Side-chain swaps in a minibinder directed at SdhE

The target was the FAD assembly factor SdhE from Alcanivoracaceae, or possibly one domain of it: MSNEDLKRKYRWQCRRGASEVEVVLYGYLDNHFDAEPVERQVQFATLLACEDADMFEWFTYRSEPADTQLNEYVSHVLGLVSAKKG

The starting design was a 94-residue minibinder: SERIRLLERYYERLRRALERGDLRRVAEIAMDIVADVVGIEPYEVFQQLARVLRAVARAEEGGEEEAEEAREEIRALLEILRRRIEELRREAAQ

Co-folded model of the target and the binder:
Amino acid sequence: MSNEDLKRKYRWQCRRGASEVEVVLYGYLDNHFDAEPVERQVQFATLLACEDADMFEWFTYRSEPADTQLNEYVSHVLGLVSAKKG
Amino acid sequence: SERIRLLERYYERLRRALERGDLRRVAEIAMDIVADVVGIEPYEVFQQLARVLRAVARAEEGGEEEAEEAREEIRALLEILRRRIEELRREAAQ
């Protein structure tokens, strides 16, 4: 499976019912994904498997994932998407 | 069902690669699984796939301790897949 094939499948899964969620998912996928190590690229599927309502709370800083590994990953994603980089 | 057969095939491929100690082959299989089940399987499957890939990458750079950690993560993945297959079989029997 090529990196571009995986990204296409992921991009389809970024379509959500909340724009606040989509902004983070598309932002990560479009701007940071290619530079990530392979394990991070696979972790994205974990995030895509989560509920919109949960991601909305996490991405708007209203709560955090209870699972430690997922929380570490969500924090990582938010750190990248929120960073002002040129 | 198609999903059960898919997961059973991946389970056996992973088991055989682990038996041979072929960690690079495990990583290739893990990536194939992600591509085939994204949008379908629950997040715990992907969390363990990611842990396997990280552990294999560390084992390529490390020694026996890292290799053993990789084998432990692969065994955990096999157990998750076995449970998913069993769950799907129970659902199909209902």
């Amino acid at each position: 499976m090529s990196n571009e094939d995986l990204k296409r499948k992921y991009r389809w899964q970024c379509r959500r019912g909340a724009s606040e969620v989509e902004v983070v998912l598309y932002g990560y996928l479009d701007n940071h994904f290619d530079a990530e190590p392979v394990e991070r690229q696979v972790q994205f599927a974990t995030l895509l498997a989560c509920e919109d309502a949960d991601m909305f709370e996490w991405f708007t800083y209203r709560s955090e994932p209870a699972d430690t590994q997922l929380n570490e990953y969500v924090s990582h994603v938010l750190g990248l998407v929120s960073a002002k980089k040129g | 069902s198609e999903r059960i057969r898919l997961l059973e095939r991946y389970y056996e491929r992973l088991r055989r690669a682990l038996e041979r100690g072929d960690l690079r082959r495990v990583a290739e299989i893990a990536m194939d699984i992600v591509a085939d089940v994204v949008g379908i399987e629950p997040y715990e499957v992907f969390q363990q796939l990611a842990r396997v890939l990280r552990a294999v990458a560390r084992a390529e750079e490390g020694g026996e301790e890292e290799a053993e950690e990789a084998r432990e993560e692969i065994r955990a993945l096999l157990e998750i897949l076995r449970r998913r297959i069993e769950e799907l079989r129970r659902e199909a029997a209902q």

The site was largely helical. From binder helix 2, M31 and V34 rested on target V42 and A35 met target M1 and K9, while V38 in the following binder loop lay against target K9, Y10 and A45. Binder helix 3 covered target E39, V42, Q43, A45 and T46 and hydrogen-bonded to target D67 and Q69. All structures and binding outcomes were predictions from modelled interfaces, not measurements. Each variant was made from and compared with the running best, initially the starting design, and swaps were kept only where stated.

(1) The R54→L variant was predicted to bind less strongly. In binder helix 3, R54 had packed against target E39, and the leucine variant could not be placed reliably. In this arrangement of the interface, a long, positively charged side chain may have suited the acidic neighbour better.

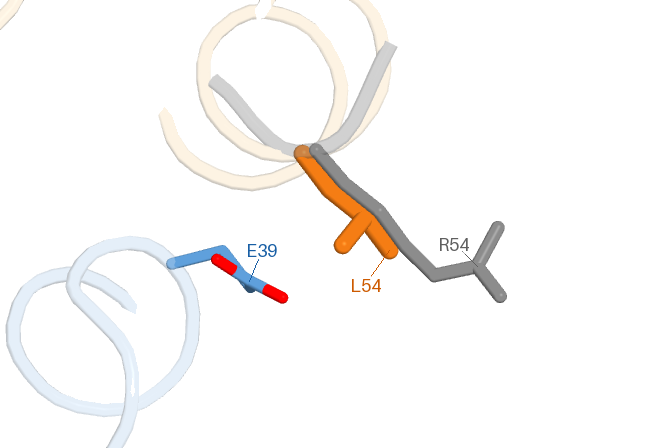
R54→L laid onto the earlier design's pose, with the old side chain in gray, the new one in orange and target E39 in blue. In every panel, a dashed line is a polar contact in that particular model; the text follows the consensus of the predictions, so the two can differ.

(2) As for E41→Q + L49→G, the binder was predicted to hold the target far more loosely. Binder loop residue E41 had only grazed target A49, as binder L49 had target V42, and no dependable pose emerged. Glycine may have destabilized helix 3, although neither swap was tested alone.

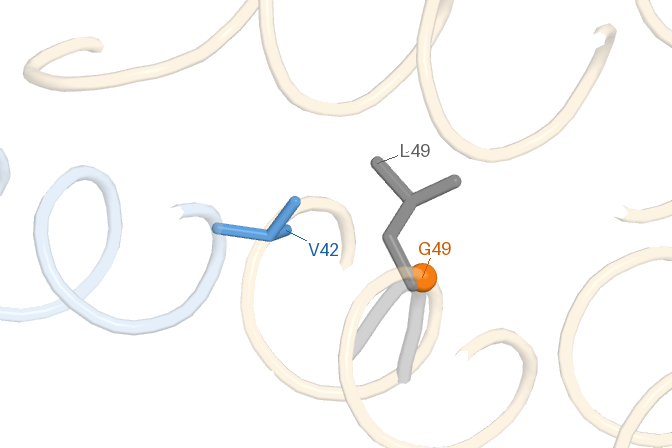
L49→G laid onto the earlier design's pose, with target V42.

(3) When Q47→R was applied to the binder, predicted binding went down. Q47, in helix 3, had packed on target T46, shared a backbone hydrogen bond with it and hydrogen-bonded to target D67. Arginine could in principle pair with that aspartate, but the model settled on no clear arrangement, perhaps because the longer side chain fitted poorly.

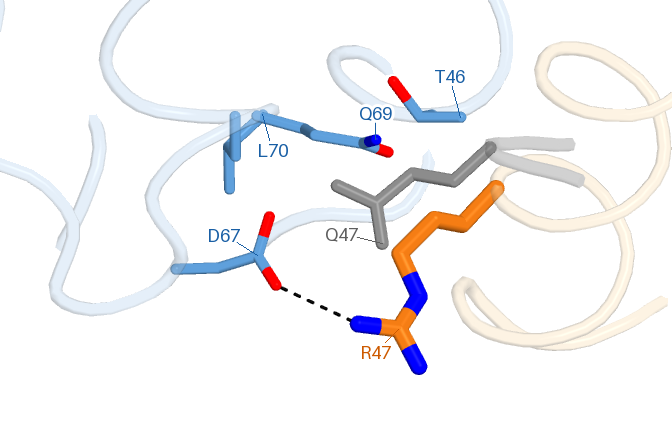
Q47→R with target T46, D67, Q69 and L70.

(4) The A27→L variant was expected to bind less strongly. A27, in binder helix 2, had made no lasting contact with the target, and the placement of the variant was uncertain. The contacts did not explain this loss.

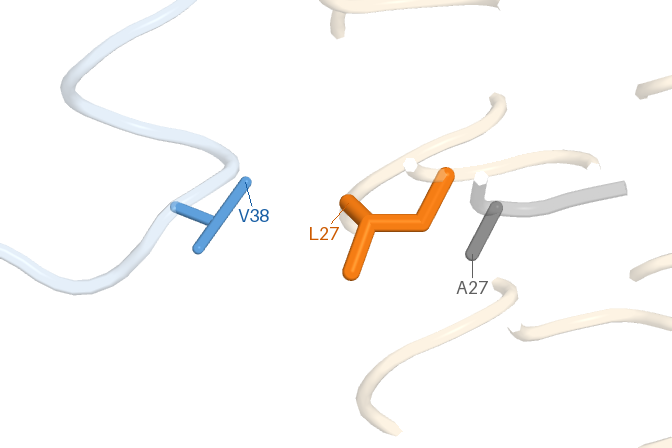
A27→L with target V38.

(5) In the case of Y43→E, the modelled binding was looser. Y43, at the start of binder helix 3, had rested on target T46, and the variant gave no trustworthy pose. A charged carboxylate was presumably a poor substitute for the broad packing surface of the ring.

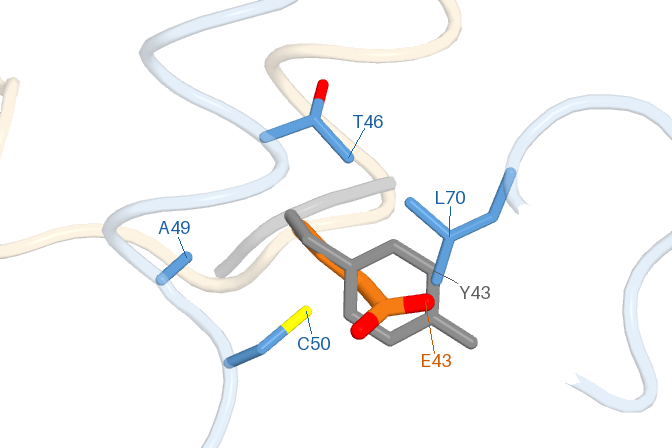
Y43→E with target T46, A49, C50 and L70.

(6) With E41→V + A50→R applied, computed binding fell sharply. Binder E41 had merely brushed target A49, whereas A50 in helix 3 had sat against target V42 and Q43. The new contacts could not be assigned. Arginine plausibly crowded a space suited to a methyl group, but the loop swap may also have contributed.

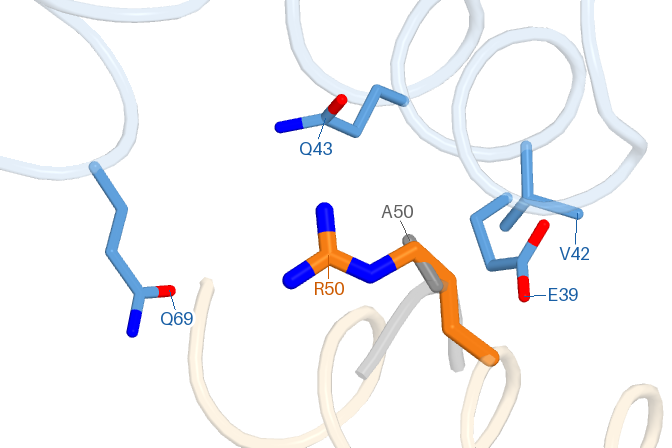
A50→R with target E39, V42, Q43 and Q69.

(7) The R54→N variant was predicted to bind less strongly. Its position on the target remained unresolved. Short, neutral and polar, asparagine may have offered neither the reach nor the hydrocarbon surface with which binder R54 had met target E39.

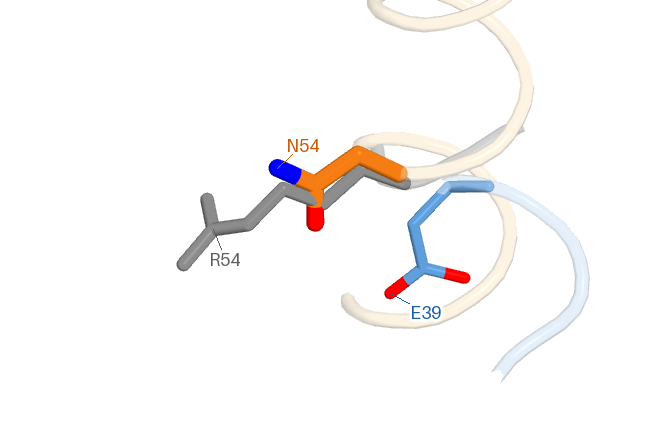
R54→N with target E39.

(8) As for V34→I, the predicted hold on the target was much looser. V34, in binder helix 2, had packed on target V42, and the isoleucine variant found no convincing fit. Since the swap added only a methylene group and remained hydrophobic, the loss suggested very little spare room.

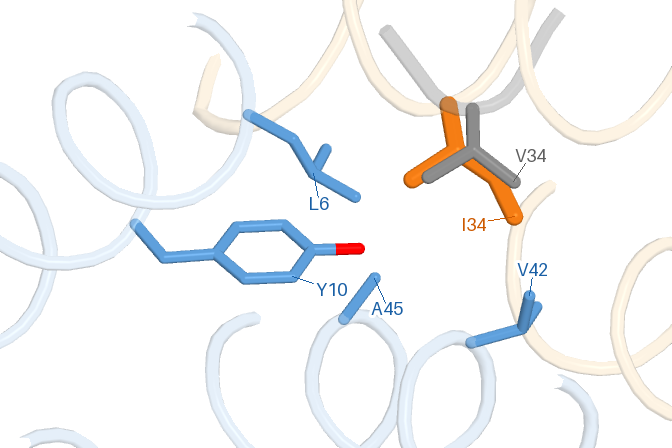
V34→I with target L6, Y10, V42 and A45.

(9) When A35→I + P42→S was applied, expected binding went down. A35 in binder helix 2 had touched target M1 and made a backbone hydrogen bond with target K9, while binder loop residue P42 had skimmed target A49. No reliable pose followed. Branched bulk near the hydrogen bond, a more flexible loop, or both could have been responsible.

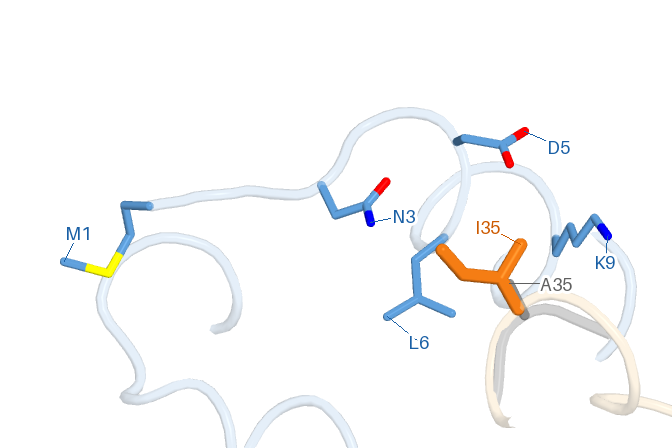
A35→I with target M1, N3, D5, L6 and K9.

(10) The M31→L variant was computed to bind less strongly. M31, in binder helix 2, had lain across target V38 and V42, and the contacts of leucine could not be established. The flexible, unbranched methionine perhaps followed this hydrophobic surface better than a shorter, forked side chain could.

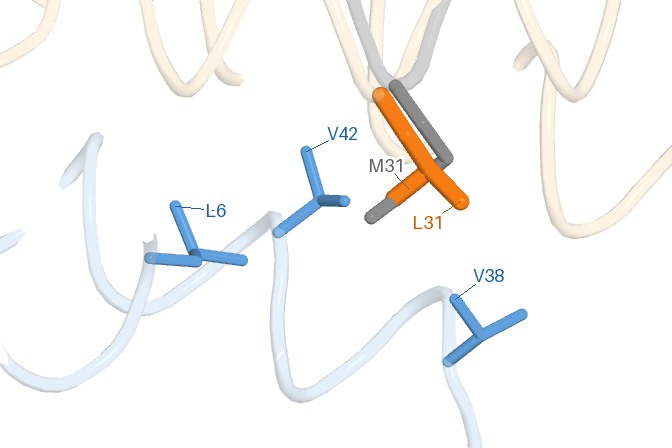
M31→L with target L6, V38 and V42.

(11) In the case of Y43→H, the binder was predicted to hold the target far more loosely. No secure pose showed what became of the packing between binder Y43 and target T46. Histidine is aromatic but smaller and more polar, so this result, like that for glutamate, suggested a need for a large, mostly nonpolar face.

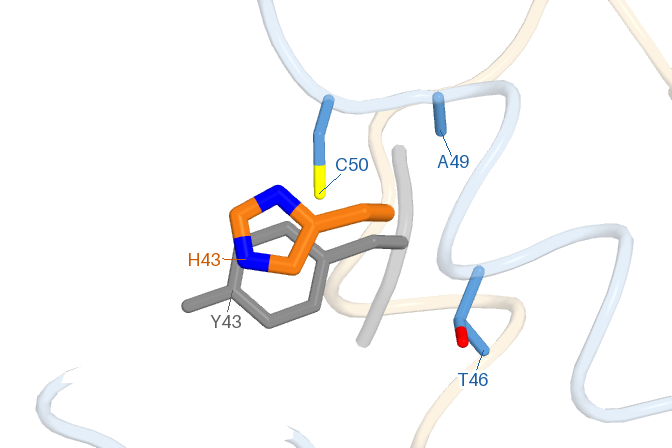
Y43→H with target T46, A49 and C50.

(12) With V37→S + L53→A applied, predicted binding rose greatly, and the variant became the running best. Position 37 in binder helix 2 had no steady target contact before or after. In helix 3, L53 had packed on target V42, whereas A53 met both target E39 and V42. Binder M31 exchanged target V38 for L6, and binder F46 gained a backbone hydrogen bond with target T46. Binder V34 and Q47 stopped packing on target V42 and T46, respectively. The smaller alanine may have let helix 3 settle closer, but the gain could not be assigned to either swap alone.

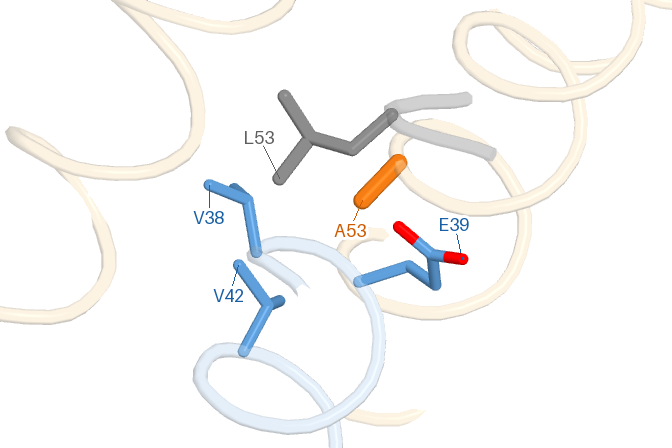
L53→A with target V38, E39 and V42.

(13) The Y43→D variant was expected to bind far less strongly. In the running best, binder Y43 covered target T46 and A49, whereas the aspartate variant could not be positioned with confidence. It probably forfeited that packing and may have brought a negative charge close to target D67.

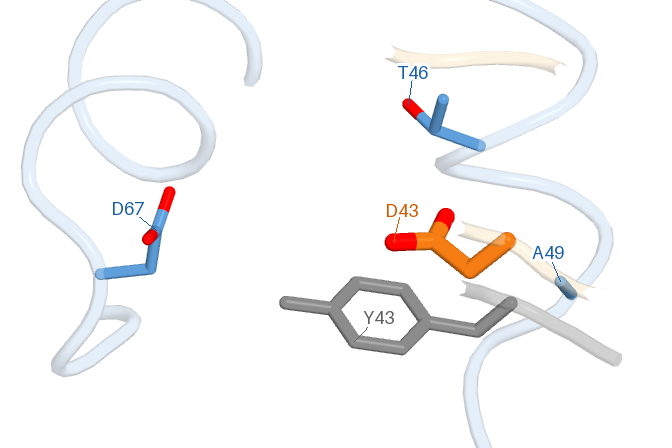
Y43→D with target T46, A49 and D67.

(14) As for Y43→L + F46→I, the modelled binding was looser. Of these helix 3 residues, L43 kept target A49 but lost T46, while I46 kept its packing on target A45 and T46 but lost A49 and the backbone hydrogen bond. Binder Q47 and A50 gained packing on target T46 and V42, respectively, and binder R51 formed a salt bridge with target D67. These gains apparently did not make up for the coverage given by one or both aromatic rings.

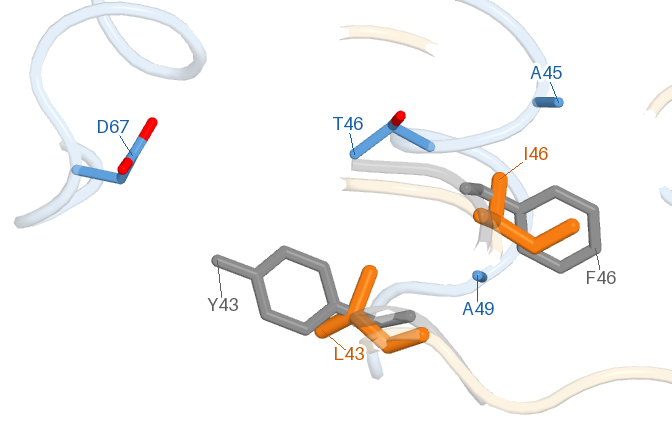
Y43→L + F46→I with target A45, T46, A49 and D67.

(15) When G39→E was applied to the binder, computed binding dropped steeply. This loop glycine had made only glancing contact with target Q13, and the variant had no well-defined pose. The loop may have needed backbone angles that favor glycine, or lacked room for a side chain.

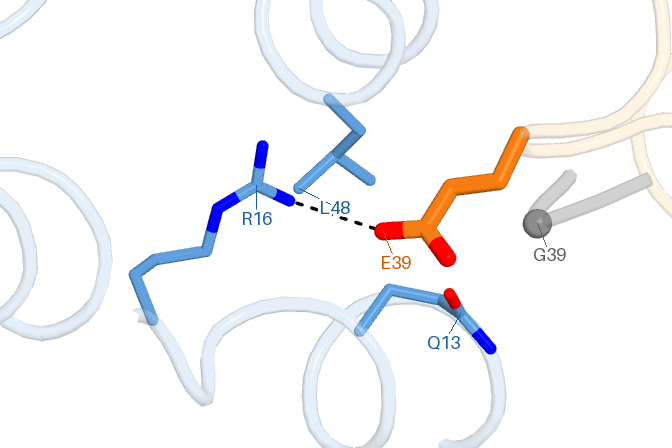
G39→E with target Q13, R16 and L48.

(16) The Q47→N variant was predicted to bind about as strongly as the running best and was not kept. Binder Q47 had hydrogen-bonded to target D67, whereas the shorter amide packed on target T46 instead. One contact seemed to offset the other, suggesting that the hydrogen bond was dispensable.

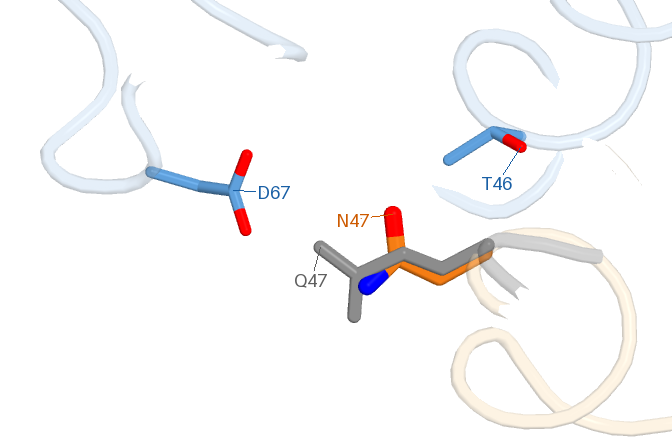
Q47→N with target T46 and D67.

(17) In the case of V38→F + L49→P, the expected hold was far looser. Binder V38 had nestled against target Y10 and Q13, while binder L49 had scarcely reached target V42. No credible pose resulted. Phenylalanine may have overfilled the loop contact, and proline, like glycine before it, may have disrupted helix 3, but the effects were not separated.

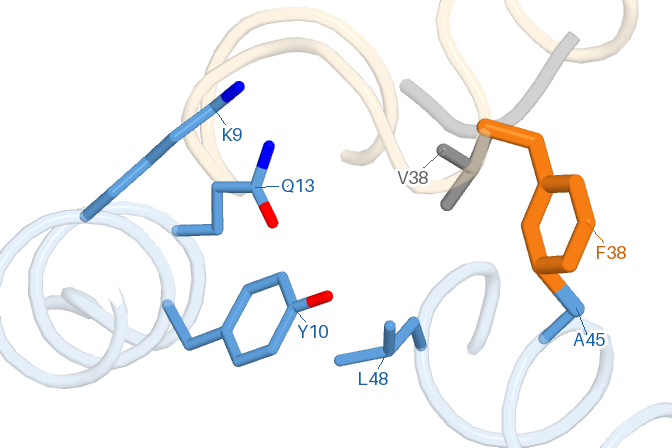
Binder V38→F with target K9, Y10, Q13, A45 and L48.

(18) With G39→P + E65→G applied, predicted binding went down sharply. In the binder loop, P39 packed on target Q13 and L48, and V38 gained target A45 and L48. However, binder A35 traded its backbone hydrogen bond with target K9 for packing, binder M31 lost target L6, and binder Y43 lost target A49. A stiffer loop may have displaced its neighbours. Binder position 65 had no steady target contact in either form, but glycine there could have weakened helix 4.

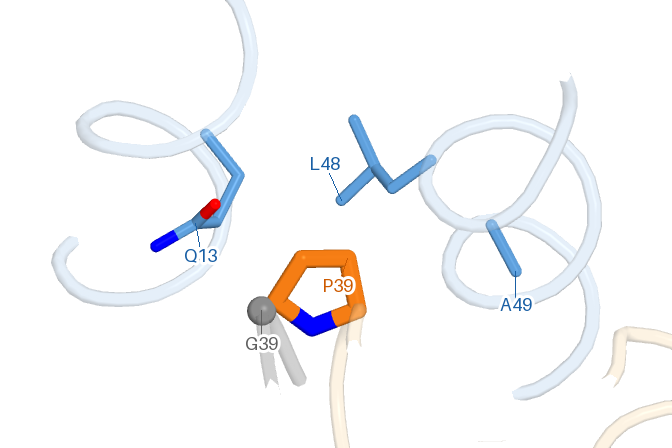
G39→P with target Q13, L48 and A49.

(19) The R54→L variant was predicted to bind more strongly and became the running best. Binder R54 had by now only brushed target E39 and Q69, whereas leucine packed against target E39, Q43 and Q69, presumably along the hydrocarbon portions of these polar side chains. The same swap had lowered predicted binding in the starting design, so its benefit depended on V37→S + L53→A, perhaps because that pair had brought the surface within leucine's reach.

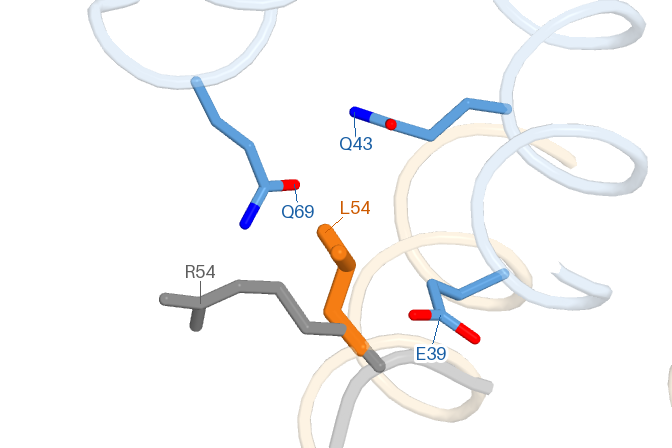
R54→L with target E39, Q43 and Q69.

The best design overall carried V37→S + L53→A + R54→L and was predicted to bind far more strongly than the starting design: SERIRLLERYYERLRRALERGDLRRVAEIAMDIVADSVGIEPYEVFQQLARVALAVARAEEGGEEEAEEAREEIRALLEILRRRIEELRREAAQ

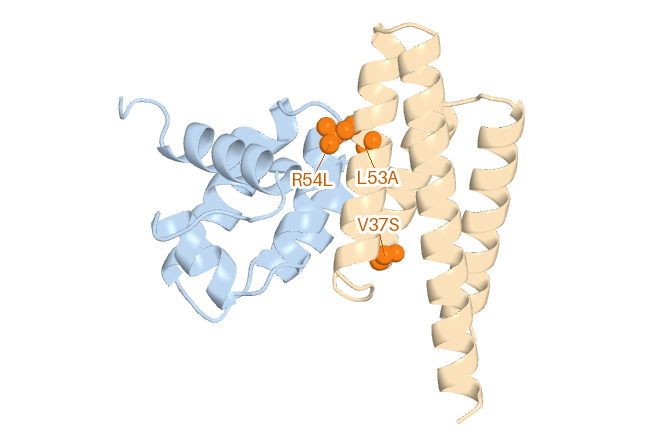
The final complex, with the target in pale blue, the binder in pale orange and the side chains that differ from the start as orange spheres.

Against this target, the predictions favored a binder helix 3 with aromatic side chains at its start and small ones further along. Binder Y43 covered target T46, A49, C50 and L70, and binder F46 covered target A45 and T46. Binder A50, A53 and A57 lay along target Q43, V42 and E39, and leucine was preferred at binder position 54 only with S37 and A53 present. In helix 2 and its loop, the favored binder kept a flexible M31 on target L6, V38 and V42, compact valines at 34 and 38 against target Y10, and glycine at 39. A small A35 and an acidic D36 on the binder engaged target K9 through a backbone hydrogen bond and a salt bridge, respectively.

The predictions disfavored acidic or smaller polar residues at binder position 43, leucine at 27 or 31, extra bulk at 34, glutamate at 39 and arginine at 47. Paired swaps argued less certainly against larger residues at 35, 38 and 50, proline at 39, helix breakers at 49 and the joint loss of the rings at 43 and 46.